# Tuning a minibinder against an NlpC/P60 domain

Target, an NlpC/P60 domain-containing protein from Betaproteobacteria: MQKHLPLLLVILFSACVSSRPGASSYQTGQADPAMNELAVYAISLAGTPYKYGGMSPESGFDCSGFVGHVFKQTLGESLPRSTAEISRRGVKLDEDSLLPGDLVFYNTLNRSYSHVGIYLGDGQFIHSPSTGKSVTVVNMNESYWRKRYNGARRIKP

Starting binder, 86 residues in three helices: SRSEAREILELFKKFMSKKDFKEYQKYKRKLRKARRKIRKAKKNGKNKKKYEKYRREFRSIQKEFRAFLRSKSPLYEEYRKKYRKQ

Modelled complex:
Amino acid sequence: MQKHLPLLLVILFSACVSSRPGASSYQTGQADPAMNELAVYAISLAGTPYKYGGMSPESGFDCSGFVGHVFKQTLGESLPRSTAEISRRGVKLDEDSLLPGDLVFYNTLNRSYSHVGIYLGDGQFIHSPSTGKSVTVVNMNESYWRKRYNGARRIKP
Amino acid sequence: SRSEAREILELFKKFMSKKDFKEYQKYKRKLRKARRKIRKAKKNGKNKKKYEKYRREFRSIQKEFRAFLRSKSPLYEEYRKKYRKQ
């Protein structure tokens, strides 16, 4: 298969393969005021009780209810109700590409994408964990969370 | 736990002025009290109007708190830029 001239064409085509210039790593968390507002609001909800099926700060949150509330209030973004559906939204990320405001997913119920939190930077995320607990910040490098990591998503504004 | 709550408290101290942090704590106290009223009214089950009143009061305080936090988010951005480089 000889054709080729096309080193130049391939390069041009490969440059066009860069999927979304506007979806580059520069957009989120570093200079994006909306993601800073999102992070500050998420942190301010610390201490809110966990509630199974909960979606409000006055009655409590489950894990996806917490994330959905934060995104709705700060970005006007309506995320799906379930963690599994949220895990299919936005752009998939490698762990090395995480920025504040990105979603992190965990297998906590022997099911992929059964738990979700909001990345805050510096290996930390905030979440509504489980019955009897409250919204809190945890370190991704703790053994429990490291073993259960299921990937990450960036929800664009 | 309590140590995790302290970490979050220390984070907010790092990017807010002393005055703003006192206001932040005041909102947090108001919301805790309001949530407690809601919980008690639900437990009694006797007066649906009181339960709904307390929920509206919570949401009003929360709305003010969100406006306050939005006004402080540029300070968080400055904090993140500083510590991101390190």
């Amino acid at each position: 298969m000889q054709k080729h001239l096309p080193l130049l064409l391939v390069i041009l085509f490969s440059a066009c393969v860069s999927s979304r210039p506007g979806a580059s790593s520069y957009q989120t968390g570093q200079a994006d005021p909306a993601m800073n507002e999102l992070a500050v609001y998420a942190i301010s909800l610390a201490g809110t009780p966990y509630k199974y099926g909960g979606m409000s700060p006055e009655s409590g949150f489950d894990c996806s209810g917490f994330v959905g509330h934060v995104f709705k209030q700060t970005l006007g973004e309506s995320l799906p109700r379930s963690t599994a559906e949220i895990s299919r939204r936005g752009v998939k990320l490698d762990e090395d590409s995480l920025l504040p405001g990105d979603l992190v997913f965990y297998n906590t119920l022997n099911r992929s994408y059964s738990h979700v939190g909001i990345y805050l930077g510096d290996g930390q995320f905030i979440h509504s964990p489980s019955t009897g607990k409250s919204v809190t910040v945890v370190n991704m490098n703790e053994s429990y969370w490291r073993k259960r990591y299921n990937g990450a998503r960036r929800i664009k504004p | 736990s309590r140590s995790e709550a302290r970490e979050i408290l220390e984070l907010f101290k790092k990017f807010m002025s002393k005055k703003d942090f006192k206001e932040y704590q005041k909102y947090k106290r108001k919301l805790r009290k309001a949530r407690r009223k809601i919980r008690k009214a639900k437990k009694n089950g006797k007066n649906k109007k009181k339960y709904e009143k307390y929920r509206r009061e919570f949401r009003s305080i929360q709305k003010e708190f969100r406006a306050f936090l939005r006004s402080k988010s540029p300070l968080y951005e400055e904090y993140r830029k500083k510590y991101r480089k390190q």

The site centres on the target helix running from Asn36 to Leu45. Around it lie loops carrying Pro57, Glu58 and Asp122, and a strand carrying Thr136 and Val137. All structures and effects on binding here are computed, and none is measured. Each mutant is built on the best binder so far, the working design, and compared with it.

## Lys28Ser and Arg70Asp

Adding serine in place of Lys28 and aspartate in place of Arg70 is predicted to make binding much weaker. Lys28, on the binder's second helix, hydrogen-bonds to the backbone of target Ser44 and Ala46, while Arg70, on the third, forms a salt bridge with target Glu37. The mutant has no reliable placement. Serine probably lacks the reach, and aspartate would face a like charge.

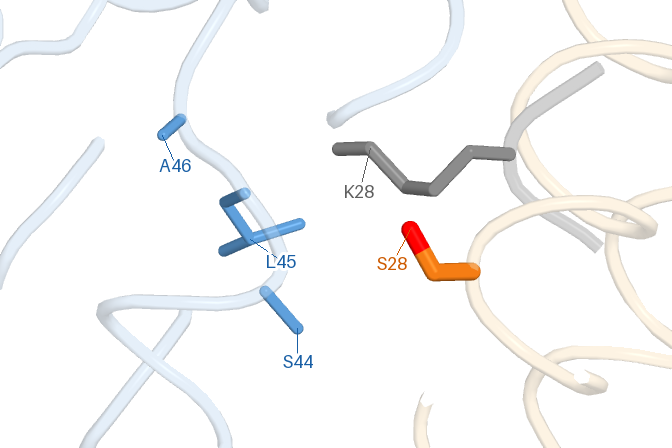
Serine in place of binder Lys28 near target Ser44, Leu45 and Ala46, with the old side chain gray, the new one orange and target residues blue. Dashes in these pictures mark polar contacts in a single prediction; the text counts only contacts that most of the models share.

## Glu4Gln and Ser73Asn

With glutamine in place of Glu4 and asparagine in place of Ser73, the modelled complex seems far more loosely bound. Glu4, on the binder's first helix, hydrogen-bonds to target Thr136, and Ser73, on the third, rests against target Glu37. The mutant cannot be positioned with confidence. Asparagine may crowd a close approach, but the old contacts do not settle the cause.

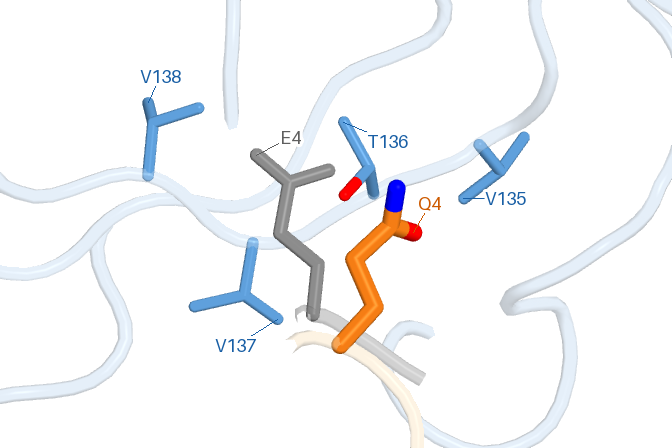
Glutamine in place of binder Glu4, beside target Val135 to Val138.

## Phe12Lys and Glu77Ile

Lysine in place of Phe12 with isoleucine in place of Glu77 is a large predicted regression. Binder Phe12 covers target Val40, Ile43 and Ser44, and binder Glu77 hydrogen-bonds to target Asn36. No dependable arrangement emerges for the mutant. Putting a charge on that mostly nonpolar patch is the likelier problem, though neither swap is tested alone.

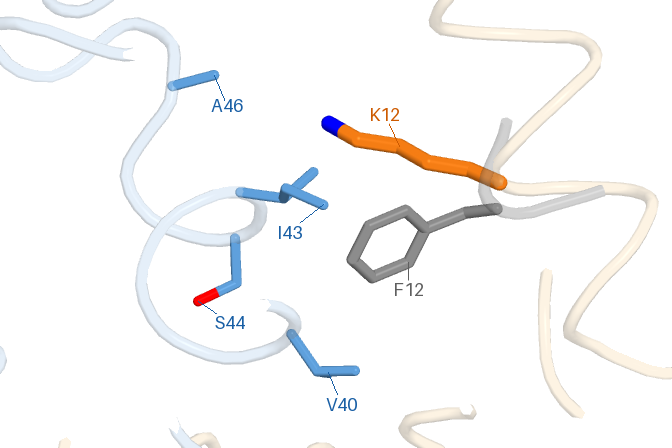
Lysine in place of binder Phe12, overlaid on the earlier pose near target Val40, Ile43, Ser44 and Ala46.

## Glu4Arg and Arg70Gly

With arginine in place of Glu4 and glycine in place of Arg70, the binder's predicted hold loosens sharply. Binder Arg4 trades the hydrogen bond to target Thr136 for a salt bridge with target Glu142, while Gly70 only grazes target Glu37. Binder Phe12 and Phe15 also lose contact with target Val40. The new ion pair apparently cannot offset losses along the central helix.

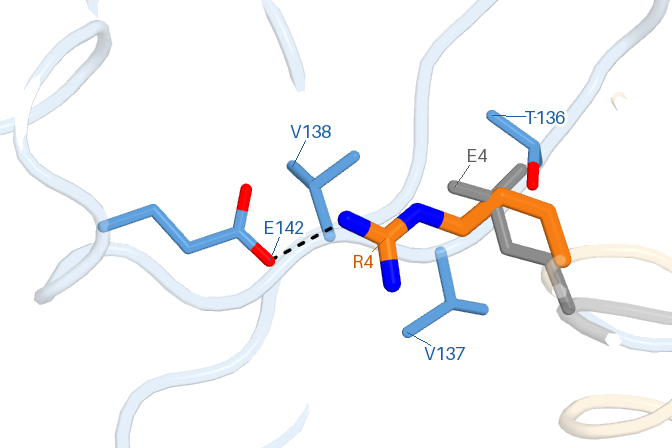
Arginine in place of binder Glu4, with target Thr136, Val137, Val138 and Glu142.

## Arg55Leu and Glu77Gly

Adding leucine in place of Arg55 and glycine in place of Glu77 should make binding tighter, by the prediction. Both sit on the binder's third helix. Leu55 lies against target Glu58 where arginine made a salt bridge. Gly77 gives up the hydrogen bond to target Asn36, which binder Ser73 now touches. Perhaps these polar links add little, as binder Arg59 also pairs with Glu58. Both swaps enter the working design.

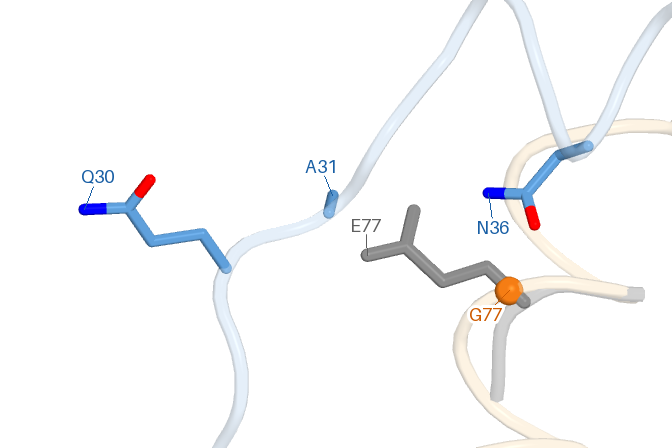
Glycine in place of binder Glu77, near target Gln30, Ala31 and Asn36.

## Glu4Ala and Glu7Lys

With alanine in place of Glu4 and lysine in place of Glu7, the modelled complex seems more tightly bound. Binder Ala4 leaves the hydrogen bond to target Thr136 and nestles against target Val137. Lys7, like the glutamate before it, only brushes target Gln124. Removing two negative charges may suit a site with several acidic residues, though the contacts explain little. Both swaps are kept.

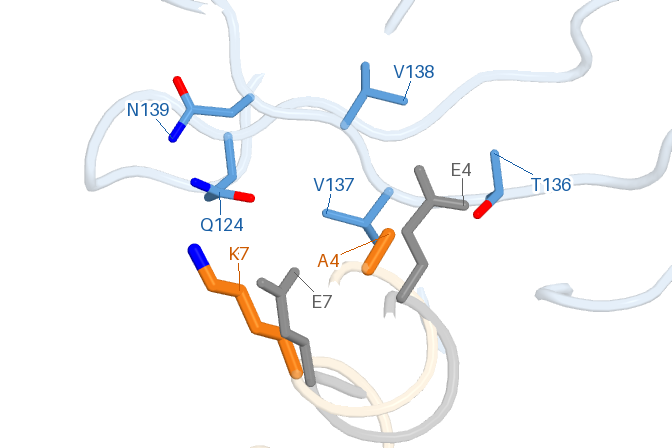
Alanine and lysine in place of binder Glu4 and Glu7, with target Gln124 and Thr136 to Asn139.

## Ile38Lys and Tyr76Leu

Lysine in place of Ile38 with leucine in place of Tyr76 is predicted to fall far behind the working design. Binder Ile38 hardly reaches target Glu58, whereas Tyr76 spreads across target Asn36, Ala39 and Val40. The mutant's placement is uncertain. Losing the broad aromatic ring is the more plausible cause, since leucine covers less surface.

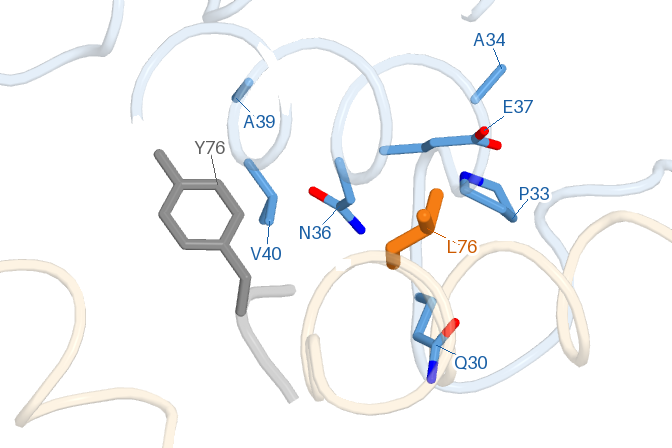
Leucine in place of binder Tyr76, overlaid on the earlier pose near target Asn36, Glu37, Ala39 and Val40.

## Ile8Ala, Leu11Ile, Ser73Ala and Tyr83Lys

With alanine in place of both Ile8 and Ser73, isoleucine in place of Leu11 and lysine in place of Tyr83, the binder's predicted hold tightens. Lys83, late in the third helix, forms a salt bridge with target Asp122 where tyrosine had no lasting contact. Binder Ile11 stays on target Ile43 and Ala73 on target Glu37, while Ala8 largely withdraws from target Ile43 and Val137. The added bridge may help, but credit cannot be divided. All four swaps carry forward.

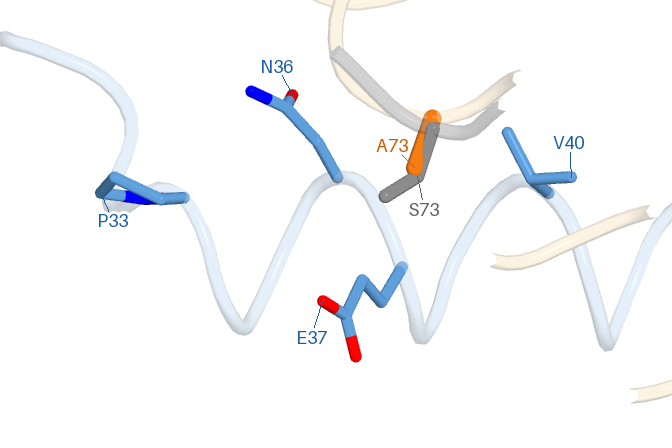
Alanine in place of binder Ser73, among target Pro33, Asn36, Glu37 and Val40.

## Arg35Phe and Gly77Gln

Adding phenylalanine in place of Arg35 and glutamine in place of Gly77 is expected to make binding weaker. On the binder's second helix, Phe35 still meets target Glu58 but loses arginine's contact with target Pro49 and its hydrogen bond to the Pro57 backbone. Binder Lys28 also releases target Ala46. Gln77 gains contact with target Asn36, seemingly too little to compensate.

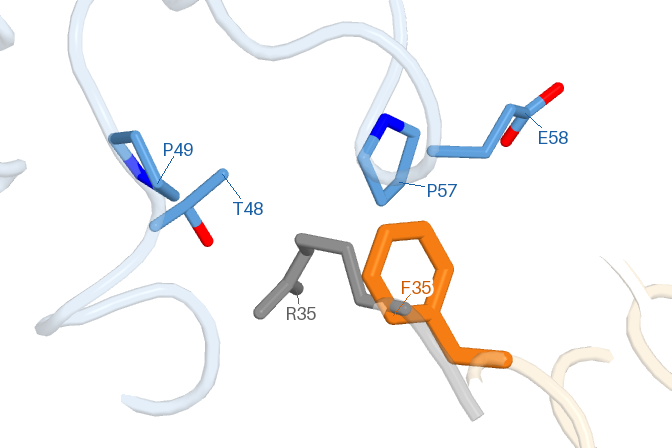
Phenylalanine in place of binder Arg35, with target Thr48, Pro49, Pro57 and Glu58.

## Arg35Lys, Leu55Thr, Arg66Tyr and Ala73Gln

With lysine in place of Arg35, threonine in place of Leu55, tyrosine in place of Arg66 and glutamine in place of Ala73, the modelled complex seems much more loosely bound. The binder shifts, and none of the four keeps a stable contact. The old side chains engaged target Pro49, Pro57, Glu58, Tyr41, Gln73 and Glu37, so the loss is too widespread to pin on one swap.

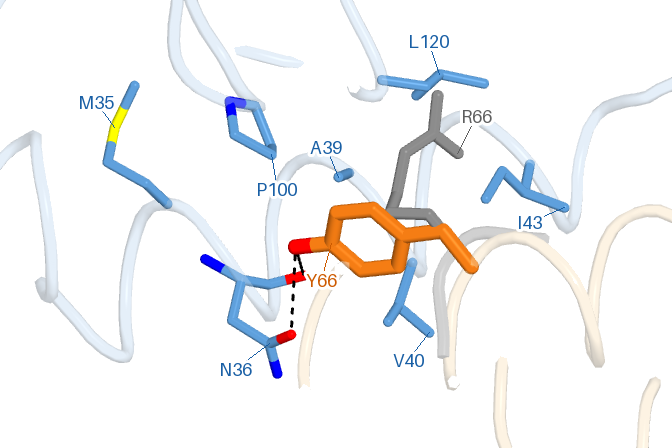
Tyrosine in place of binder Arg66, with the old binder overlaid on the new pose, near target Asn36, Ala39, Val40 and Ile43.

## Ala4Glu and Ala5Leu

Glutamate in place of Ala4 with leucine in place of Ala5 brings essentially no predicted change. Binder Glu4 leans on target Thr136, as alanine now does, and Leu5 fills out a marginal contact with target Ala46. Extra contact at this edge may be worth little, or the swaps may cancel. Neither is kept.

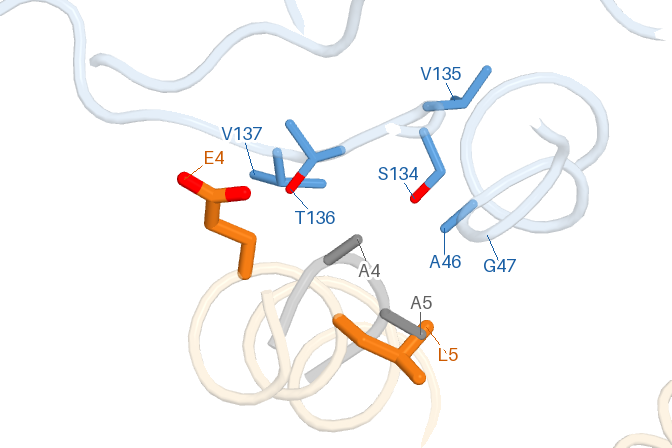
Glutamate and leucine in place of binder Ala4 and Ala5, near target Ala46, Gly47 and Ser134 to Val137.

## Ile11Asn and Arg70Gly

With asparagine in place of Ile11 and glycine in place of Arg70, the binder's computed hold loosens greatly. Binder Asn11 leaves target Ile43 and merely skims Gln124, and Gly70 forfeits the salt bridge to target Glu37. Either could matter: a polar amide is a poor partner for isoleucine, and glycine both removes a charge and tends to destabilize helices.

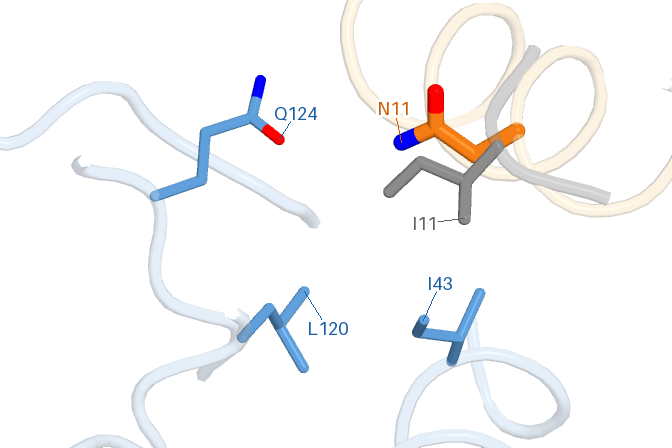
Asparagine in place of binder Ile11, with target Ile43, Leu120 and Gln124.

## Ser1Thr, Arg59Val, Ala73Lys and Arg84Val

Adding threonine in place of Ser1, valine in place of both Arg59 and Arg84, and lysine in place of Ala73 is predicted to make binding far weaker. Binder Val59 loses the salt bridge to target Glu58, and Lys73 fails to engage target Glu37 despite its opposite charge, perhaps for lack of room. Val84 drops faint contacts with target Gly29 to Ala31. New contacts, from binder Thr1 to target Ser134 and binder Arg66 to Glu37, apparently do not make up the difference.

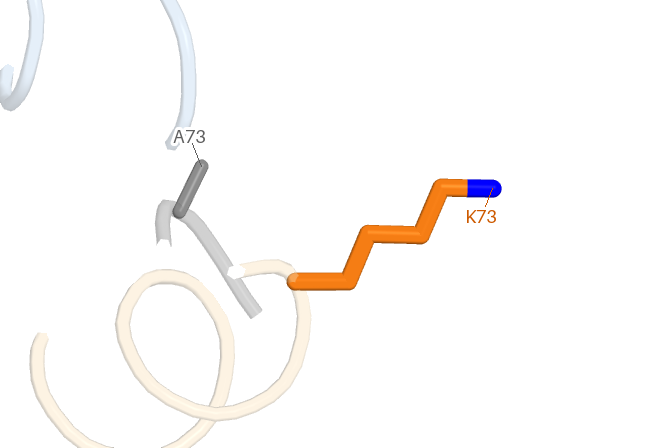
Lysine in place of binder Ala73, with the old binder overlaid on the new pose and no target residue near enough to draw.

## Tyr76Thr and Arg84Gly

With threonine in place of Tyr76 and glycine in place of Arg84, the modelled complex seems far more loosely bound. Binder Tyr76 covers target Asn36, Ala39, Val40 and Ile43 and hydrogen-bonds to the Leu120 backbone, and threonine retains none of this. Gly84 loses only glancing contacts. The binder shifts, and its Leu69 leaves target Val40, suggesting that the tyrosine acts as an anchor.

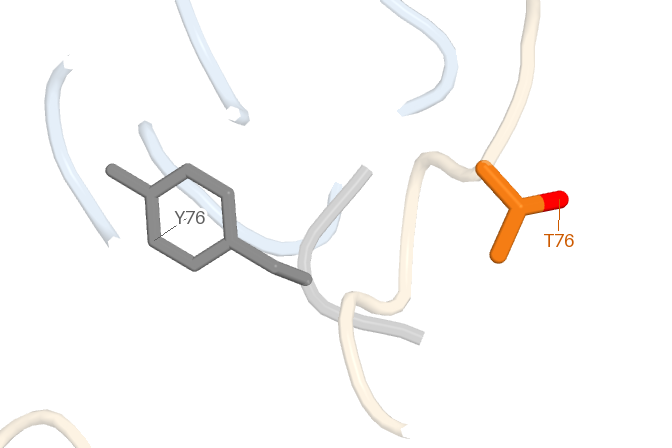
Threonine in place of binder Tyr76, with the old binder overlaid on the new pose and no target residue within drawing range.

## Phe12Tyr and Gln62Met

Tyrosine in place of Phe12 with methionine in place of Gln62 is a predicted regression. Binder Tyr12 gains hydrogen bonds to the backbone of target Val40 and Ser44 but no longer packs against Val40. Met62, on the third helix, exchanges a hydrogen bond to target Tyr41 for nonpolar contact with Tyr41 and Pro57. Binder Tyr76 also loses target Ile43, so the new bonds may come at the expense of central packing.

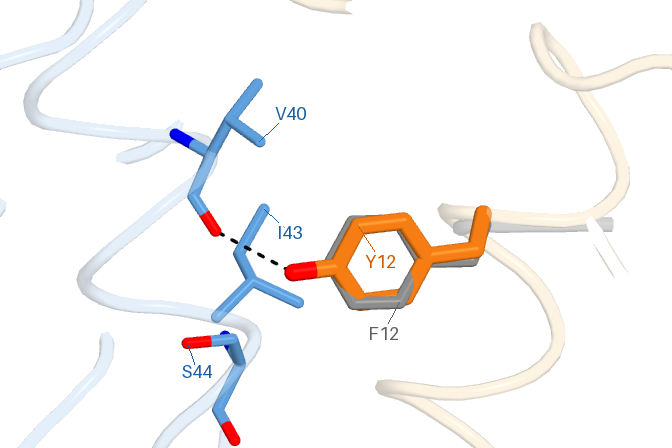
Tyrosine in place of binder Phe12, against target Val40, Ile43 and Ser44.

## The final design

The best design overall has Ala4, Lys7, Ala8, Ile11, Leu55, Ala73, Gly77 and Lys83. Its interface is modelled with confidence, and it is predicted to bind far better than the starting binder.

Final sequence: SRSAARKALEIFKKFMSKKDFKEYQKYKRKLRKARRKIRKAKKNGKNKKKYEKYLREFRSIQKEFRAFLRSKAPLYGEYRKKKRKQ

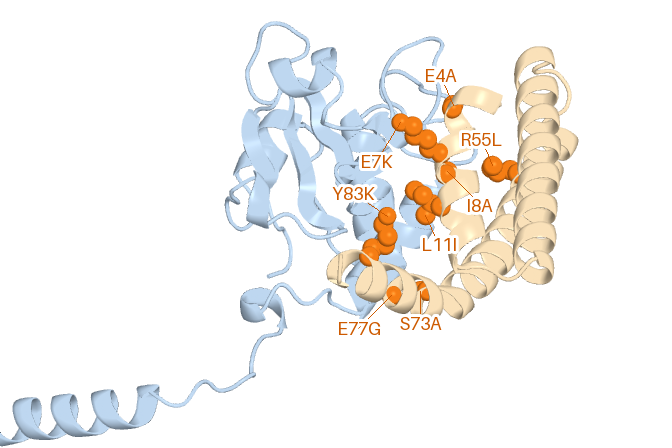
The final complex, with the target pale blue, the binder pale orange and side chains that differ from the start as orange spheres.

## What this target wants

Every mutant combines swaps, so preferences at single positions are inferences. The predictions favor a largely nonpolar cover over target Val40, Ile43 and Ser44, made from leucine or isoleucine at binder position 11, Phe12, Phe65, Leu69 and the broad ring of Tyr76. Binder position 73 appears to need a small side chain, serine or alanine.

Around that core, they favor long, positively charged binder residues. Arg70 pairs with target Glu37, Arg59 with Glu58, and Arg80 and Lys83 with Asp122, while Lys28, Arg35 and Arg66 reach the target backbone. Not every polar link is needed, since those first made by binder positions 4, 55 and 77 are absent from the final design.

The changes to avoid, as far as the predictions show, are polar groups at binder positions 11 and 12, a smaller residue at 76, a larger one at 73, and the loss of arginine at 35 or 70.